# Side-chain swaps in a nanobody directed at a universal stress protein

A protein surface that mixes charged, polar and aromatic groups poses a chemical problem: a binder must cover it closely while compensating polar atoms for the water they lose. Here that surface was formed by two helical segments and adjoining loops of a universal stress protein from Noviherbaspirillum, and the binder was a 113-residue nanobody. All structures were modeled, so every effect on binding is a prediction, not a measurement.

Target sequence: MKILIALDGSDCSKLVQKYVTTHPALFDAPHDCMALTVVPDVPPHAAAVVGKNVVTNYIREEAEKVLSPVRRFFEENGYNIKTQFKHGHAPEIIAETATKGAYDLIVMGSHGHSALGSLVTGSVTAKVLAYCKVPVLIVR

Starting nanobody: EVQLVESGGGVVQPGGSLRLSCVASRIPVSEYFMAWYRQTPGNQRDWLATIRIDGKQVYADSVKGRFTVSRDNAKNTVYLQMNSLRPEDTALYYCRDNIFDYWGQGTLVTVSS

The predicted pose of the binder on its target:
Amino acid sequence: MKILIALDGSDCSKLVQKYVTTHPALFDAPHDCMALTVVPDVPPHAAAVVGKNVVTNYIREEAEKVLSPVRRFFEENGYNIKTQFKHGHAPEIIAETATKGAYDLIVMGSHGHSALGSLVTGSVTAKVLAYCKVPVLIVR
Amino acid sequence: EVQLVESGGGVVQPGGSLRLSCVASRIPVSEYFMAWYRQTPGNQRDWLATIRIDGKQVYADSVKGRFTVSRDNAKNTVYLQMNSLRPEDTALYYCRDNIFDYWGQGTLVTVSS
């Protein structure tokens, strides 16, 4: 089974990481897991001021802030998780990645960085559910 | 309250061996991902080894072949067998529950001639 795990480094994303490690029947080999983070685009005005190279490095650095701890967490618990980053509008990028990559399942938290609590689904999660037919496992 | 208590640290000569123990309370070690870390002054804690719930052992490249993690469920204890010790293995060694982030207080290992 191909599984896309969407992470943004929030507390809800850390719950997703712990859920994956405690459920090896779902996420361990032979299942193919990819951890994805989506960095928001730099506003065009700011991009024009600082230049293309600064923007490219900024996006890479922001992605590594999320993915480096993710790789470390999974390595320390015996999981070989692939990671990638993309930039853009998170719900659209997640849905597009899952559809075009022929993923069987999306795993994500109920909220991102601005979450109010576990009882309210975040806008990214709600939009992913609206944007594609790939089954979504929401960890709360 | 979960408690992890490490023991077995001490002074040992290079090339020597030492076995560390981590006794857990209020959690059965067989139901958790139990791990060993070490820390030298001024540095972050380095991961060494993990024993998974299913009993599989995972090692950092730096200690693979020299260190062995194991557990004794009857004693609710996790072990780290350290062989072929080197001066750079001198550190404070911690036991950790990697799922709920409980840490022990550490046991000091000194490797010197």

Residues were numbered sequentially along each chain, without an antibody scheme. Each design was made from, and compared with, the best one so far, called the baseline. All swaps were in the nanobody's binding loops (CDRs).

## CDR2 and CDR3 around target Glu76 and Asn77

The first design carried Gln57→Lys, at a CDR2 position with no steady target contact. All told, the variant was predicted to bind no differently, and the baseline stood. Lysine made no lasting contact either, so its charge probably had nothing to act on.

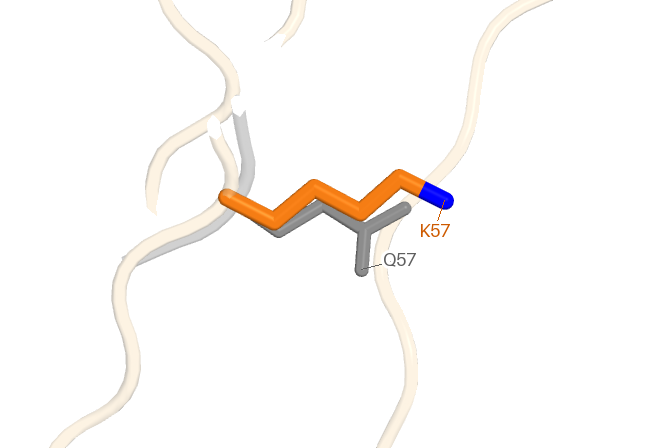
Gln57→Lys is shown with the old side chain in gray and the new in orange; target residues, blue in the close-ups, are too distant to appear here. In every panel, a dashed line is a polar contact in that particular model; the discussion ignores those that don't recur across predictions.

Thr50→Leu replaced a CDR2 residue that hydrogen-bonded to the backbone of target Glu76. The predicted effect was much weaker binding, and the swap was dropped. No reliable bound arrangement emerged. Leucine is larger than threonine and lacks its hydroxyl, and either difference could have mattered so near the target backbone.

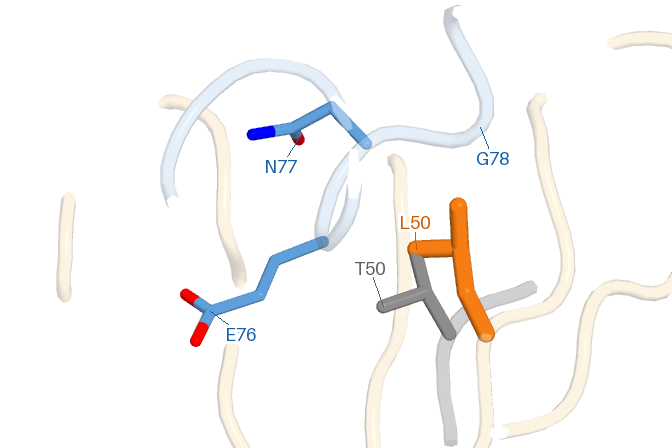
Thr50→Leu is shown with target Glu76, Asn77 and Gly78.

The next design combined Arg52→Asp and Asn98→Leu. In CDR2, Arg52 had formed a salt bridge with target Asp28 and a hydrogen bond to the target Gly78 backbone; in CDR3, Asn98 had hydrogen-bonded to target Asn77. Predicted recognition was far poorer, and both swaps were discarded. The binder could not be placed with confidence. Repulsion between the new aspartate and target Asp28 was plausible, but neither swap was tested alone.

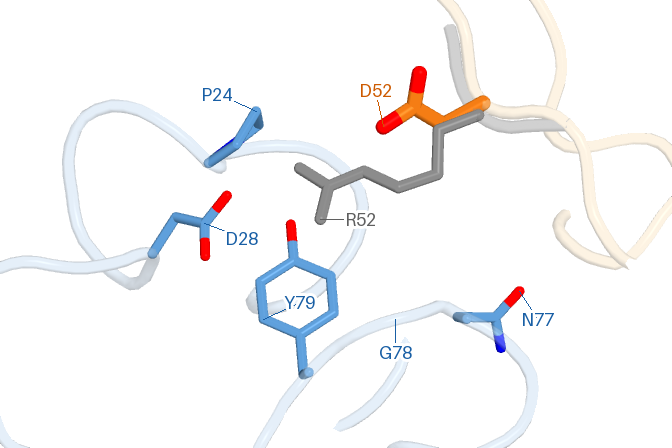
Arg52→Asp is overlaid on the baseline pose, near target Asp28, Gly78 and Tyr79.

Asn98→Gly removed the side chain that bonded to target Asn77. Carrying it, the modeled complex appeared about as stable as the baseline, which was retained. Glycine only grazed target Lys18 and Phe73. The binder's Phe33 gained contact with Phe73, and its Arg52 moved its backbone hydrogen bond from target Gly78 to Asn77. The asparagine's bond was apparently dispensable, or offset by these adjustments.

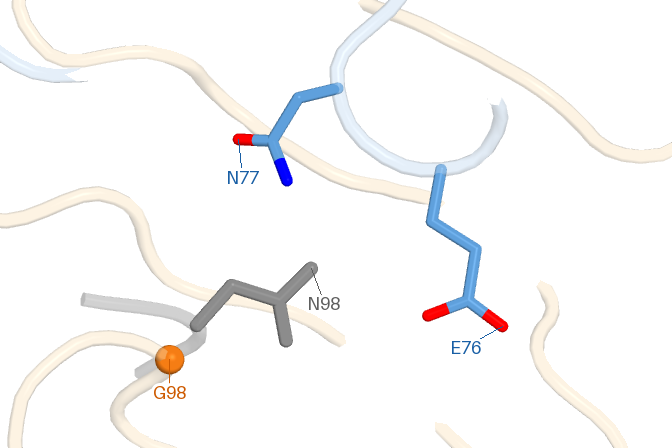
Asn98→Gly is shown with target Glu76 and Asn77.

Thr50→Arg put a long cation in place of the threonine bonded to the target Glu76 backbone. With this swap, the complex was expected to be much less stable, and threonine stayed. The model gave no dependable pose, despite the acidic residue nearby. Together with the leucine result, this suggested a need for a small side chain, a hydroxyl, or both.

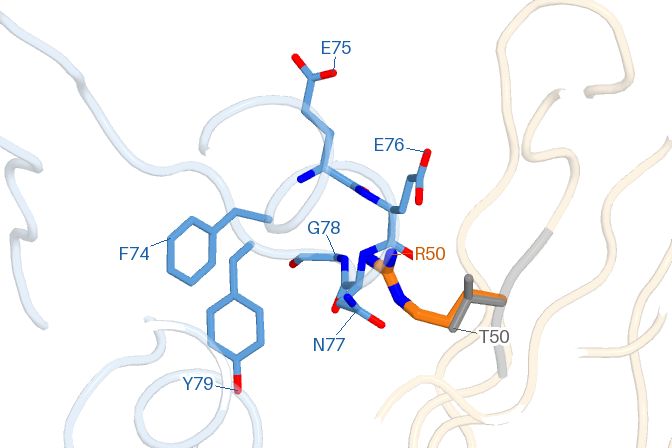
Thr50→Arg is overlaid on the baseline pose, near target Glu75, Glu76, Asn77 and Gly78.

## Hydrophobic residues of CDR1 and CDR3

Val29→Ile in CDR1 was paired with Phe100→Leu in CDR3; neither original residue touched the target steadily. Evaluation of the pair predicted better binding, and this design became the baseline. The new residues also stayed clear of the target, so contacts did not explain the gain. An effect on loop shape was possible, but could not be assigned to either swap.

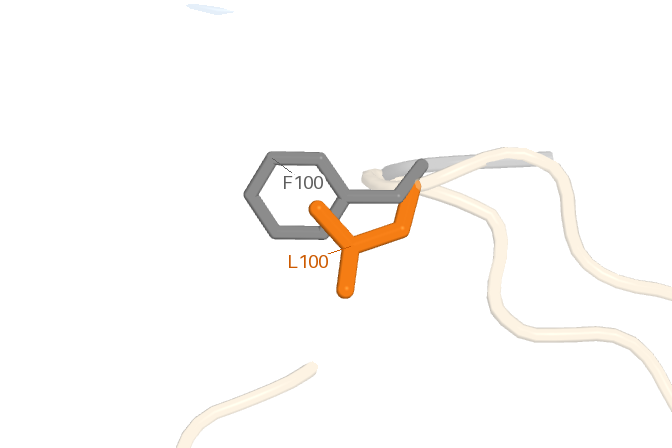
Phe100→Leu is shown with no target residue near enough to draw.

Phe33→Tyr added a hydroxyl to a CDR1 ring that now rested against target Thr21, Asn77 and Tyr79. Overall, the variant was predicted to bind about as strongly, and it was not adopted. Tyrosine kept those contacts and added hydrogen bonds to target Tyr79 and the Thr21 backbone. These may only have repaid the cost of taking the hydroxyl out of water.

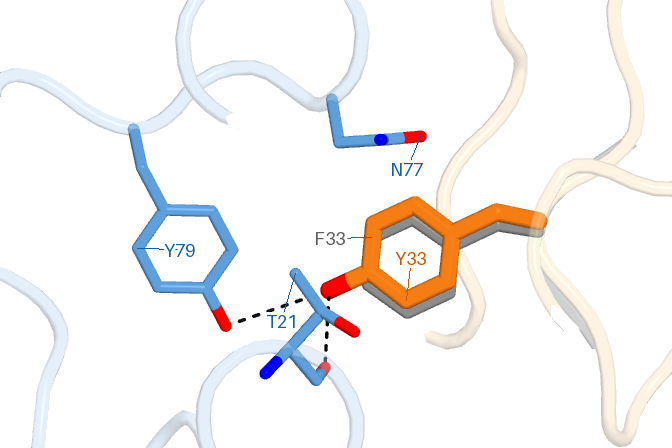
Phe33→Tyr is shown with target Thr21, Asn77 and Tyr79.

## The charged positions facing target Asp28 and Lys18

Arg52→Gln neutralized the residue linked to target Asp28 and the Gly78 backbone. The computed effect on binding was negligible, and arginine was kept. Glutamine hydrogen-bonded to the target Asn77 backbone instead, while the binder's framework Trp47 gained a bond to the target Glu76 backbone. The salt bridge therefore seemed replaceable when other polar contacts formed.

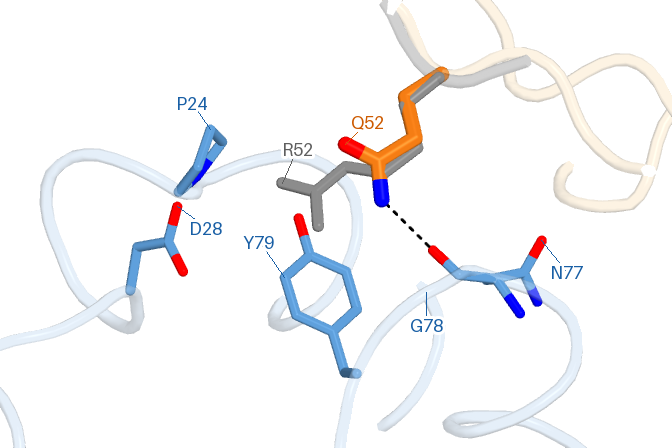
Arg52→Gln is shown with target Asp28, Asn77, Gly78 and Tyr79.

Asp101→Tyr altered a CDR3 residue that, in this baseline, formed a salt bridge with target Lys18. Computed recognition of the target was far poorer, and the swap was rejected. Tyrosine lay against the lysine, but a neutral ring was presumably a poor substitute for a carboxylate beside that positive charge.

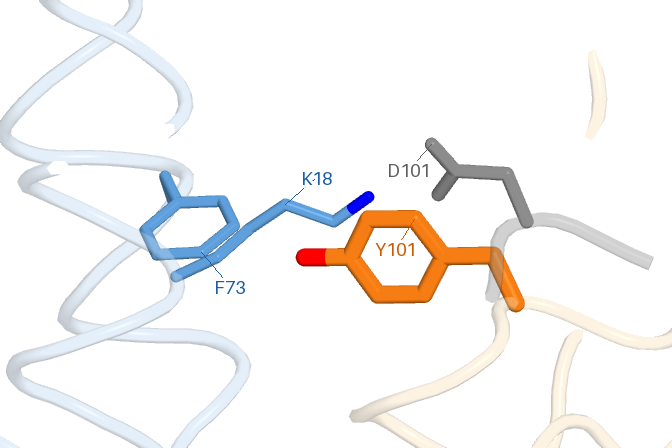
Asp101→Tyr is shown with target Lys18 and Phe73.

Arg52→Met placed a long, nonpolar chain where arginine had engaged target Asp28 and Gly78. The modeled complex appeared much less stable than the baseline, which remained in place. No convincing pose was found. Since glutamine had been tolerated, the likelier cause was the loss of a hydrogen-bond donor rather than of charge alone.

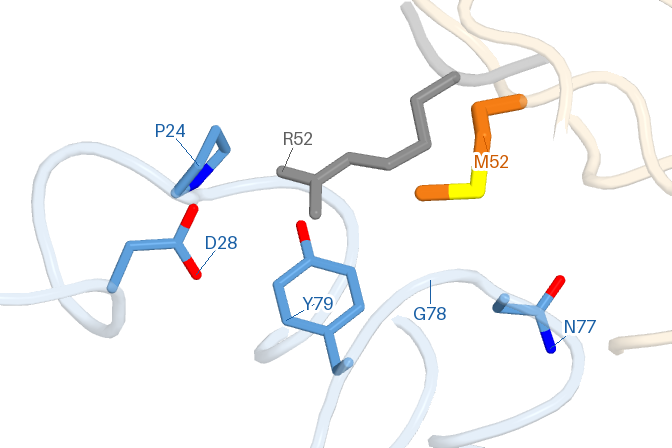
Arg52→Met is shown with target Pro24, Asp28, Gly78 and Tyr79.

Arg52→Ser was combined with Ile99→Arg, replacing both the partner of target Asp28 and Gly78 and a CDR3 residue that leaned on target Thr22. Given both swaps, the complex was expected to be far less stable, and neither was kept. The binding mode became uncertain. Serine may have been too short, or arginine unwelcome near target Lys18; this design could not distinguish the two.

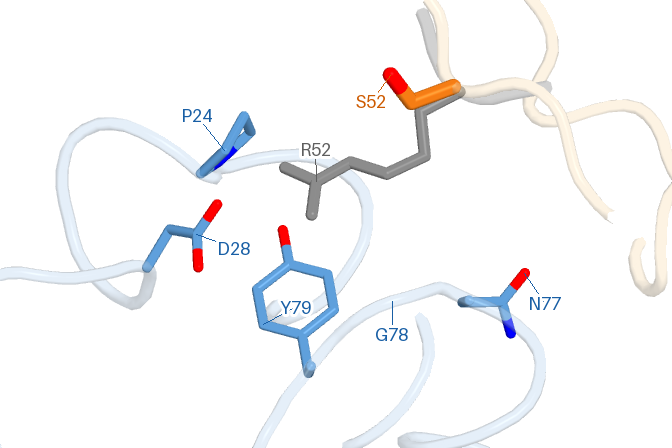
Arg52→Ser is overlaid on the baseline pose, near target Asp28, Asn77 and Gly78.

Arg52→His offered a polar ring in place of the arginine that reached target Asp28 and Gly78. The calculation predicted much poorer binding, so the baseline was unchanged. Again, no pose could be trusted. Histidine can donate hydrogen bonds, so polarity alone seemed insufficient; the reach and flexibility shared by arginine and glutamine probably mattered too.

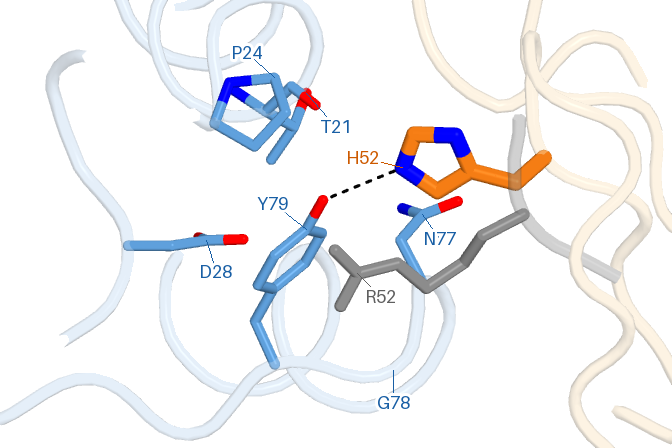
Arg52→His is shown with target Pro24, Asp28, Asn77 and Gly78.

## Positions 33 and 98 beside target Asn77

Phe33→Pro removed the aromatic ring that lay against target Thr21, Asn77 and Tyr79. All told, the variant was predicted to bind more strongly, and it became the baseline. Proline only brushed Thr21 and Asn77, but the binder's Ile53 and Asp54 now met target Pro24, and its Ile99 packed against target Lys18. A compact residue may have let neighboring loops settle closer, which tyrosine would not have allowed. Proline may also have stiffened CDR1.

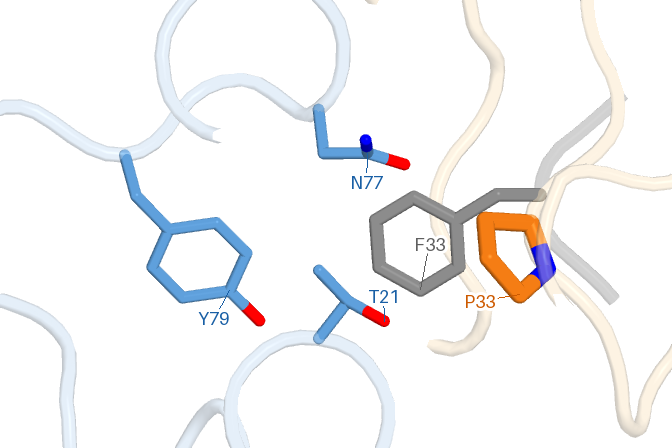
Phe33→Pro is shown with target Thr21, Asn77 and Tyr79.

Asn98→Tyr introduced a large side chain where asparagine had hydrogen-bonded to target Asn77. The predicted effect was stronger binding, and the swap joined the baseline. Tyrosine packed against target Phe73 and Asn77 and hydrogen-bonded to target Glu76, while the binder's Pro33 sat more firmly on target Thr21. The ring probably covered surface that asparagine and glycine had left unused, while still offering a polar tip.

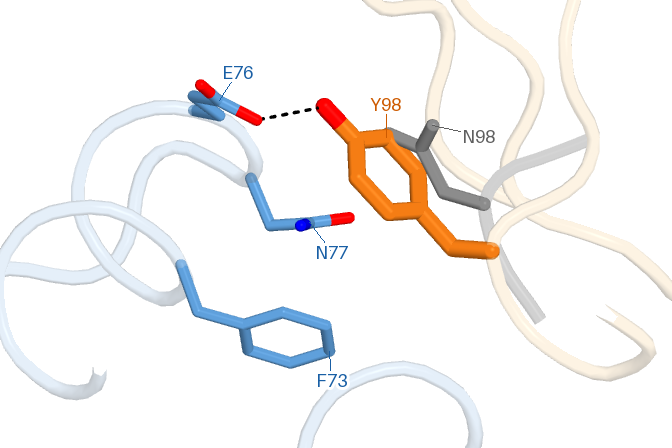
Asn98→Tyr is shown with target Phe73, Glu76 and Asn77.

## CDR3 and CDR2 along target Lys18 to Pro24

Tyr98→Arg was paired with Ile99→Phe. Tyr98 had contacted target Phe73, Glu76 and Asn77, whereas Ile99 had packed on target Lys18 and Thr22 and bonded to Lys18 through its own backbone. Predicted recognition was poorer, and the pair was set aside. Phe99 kept the isoleucine's contacts. Arg98 still touched Phe73 and formed a salt bridge with Glu76, but both it and the binder's Arg52 lost packing against Asn77. That loss may have outweighed the new ion pair, although phenylalanine's bulk could also have contributed.

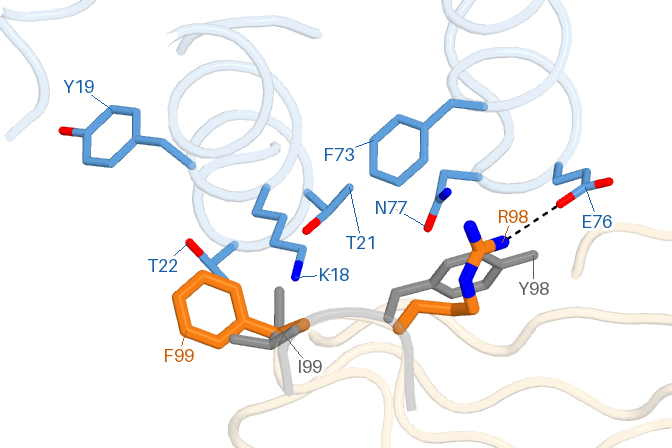
Tyr98→Arg and Ile99→Phe are shown with target Lys18, Thr22, Phe73, Glu76 and Asn77.

Ile53→Tyr and Asp101→Pro changed a CDR2 residue resting on target Thr22 and Pro24, along with the salt-bridge partner of target Lys18. Carrying both, the modeled complex appeared far less stable, and the baseline held. Tyr53 touched only Thr22, Pro101 made no steady contact, and the binder's Ile99 lost its Thr22 packing and its backbone bond to Lys18. The binder's Arg52 shifted its backbone bond from target Gly78 to Asn77, and its Tyr98 gained packing on target Glu76. The contacts around Lys18 seemed to have loosened, though neither swap could be singled out.

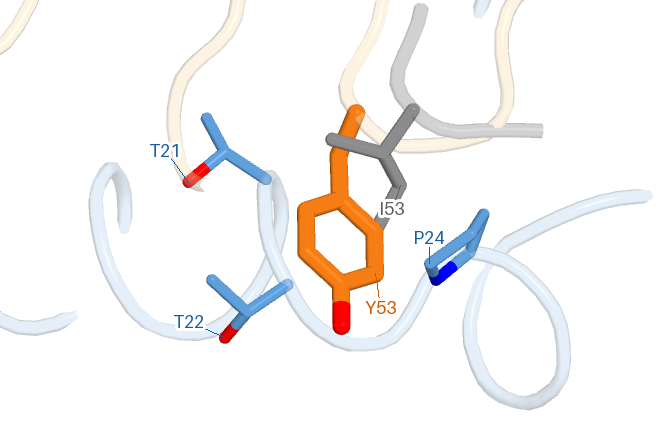
Ile53→Tyr is shown with target Thr21, Thr22 and Pro24.

Asp101→Val exchanged the carboxylate paired with target Lys18 for a small hydrophobic group. With this swap, the complex was expected to be less stable, and aspartate was retained. Valine made no lasting target contact, while the binder's Arg52 and Tyr98 shifted as in the preceding design. Every replacement at position 101 had removed the negative charge, making the lost salt bridge the simplest shared explanation.

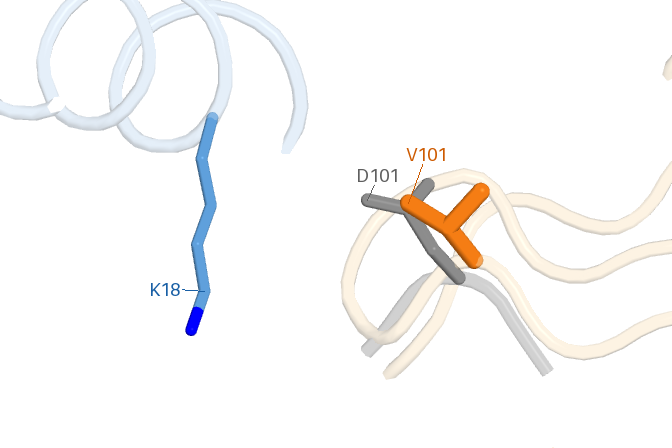
Asp101→Val is shown with target Lys18.

## The assembled interface

The best design carried Val29→Ile, Phe100→Leu, Phe33→Pro and Asn98→Tyr. Its interface was modeled with confidence, and it was predicted to bind far better than the starting nanobody.

Final nanobody: EVQLVESGGGVVQPGGSLRLSCVASRIPISEYPMAWYRQTPGNQRDWLATIRIDGKQVYADSVKGRFTVSRDNAKNTVYLQMNSLRPEDTALYYCRDYILDYWGQGTLVTVSS

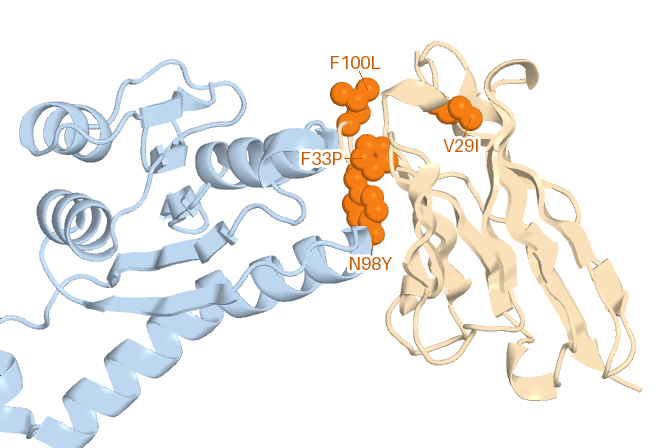
The final complex is shown with the target in pale blue, the binder in pale orange and the changed side chains as orange spheres.

The predictions favored a binder that met the end of the target helix at Glu76 and Asn77 with well-fitted polar groups. At binder position 50, this meant small, hydroxyl-bearing threonine. Position 52 suited a long, flexible hydrogen-bond donor, either arginine reaching target Asp28 or glutamine bonding to the target backbone. Position 98 did best with tyrosine, spanning target Phe73, Glu76 and Asn77. The binder's Tyr37, Trp47 and Val58 also contacted this region but were never varied.

Along the other helix, the predictions favored aspartate at binder position 101 opposite target Lys18, and compact proline at 33 against target Thr21. Isoleucines at 53 and 99 supplied packing, though they were changed only in paired swaps, and Ile29 with Leu100 helped as a pair without steady contact. The models argued against bulky residues at 50, nonpolar or short ones at 52, and loss of the charge at 101. They also cautioned against assuming that an added hydrogen bond or salt bridge would strengthen predicted binding.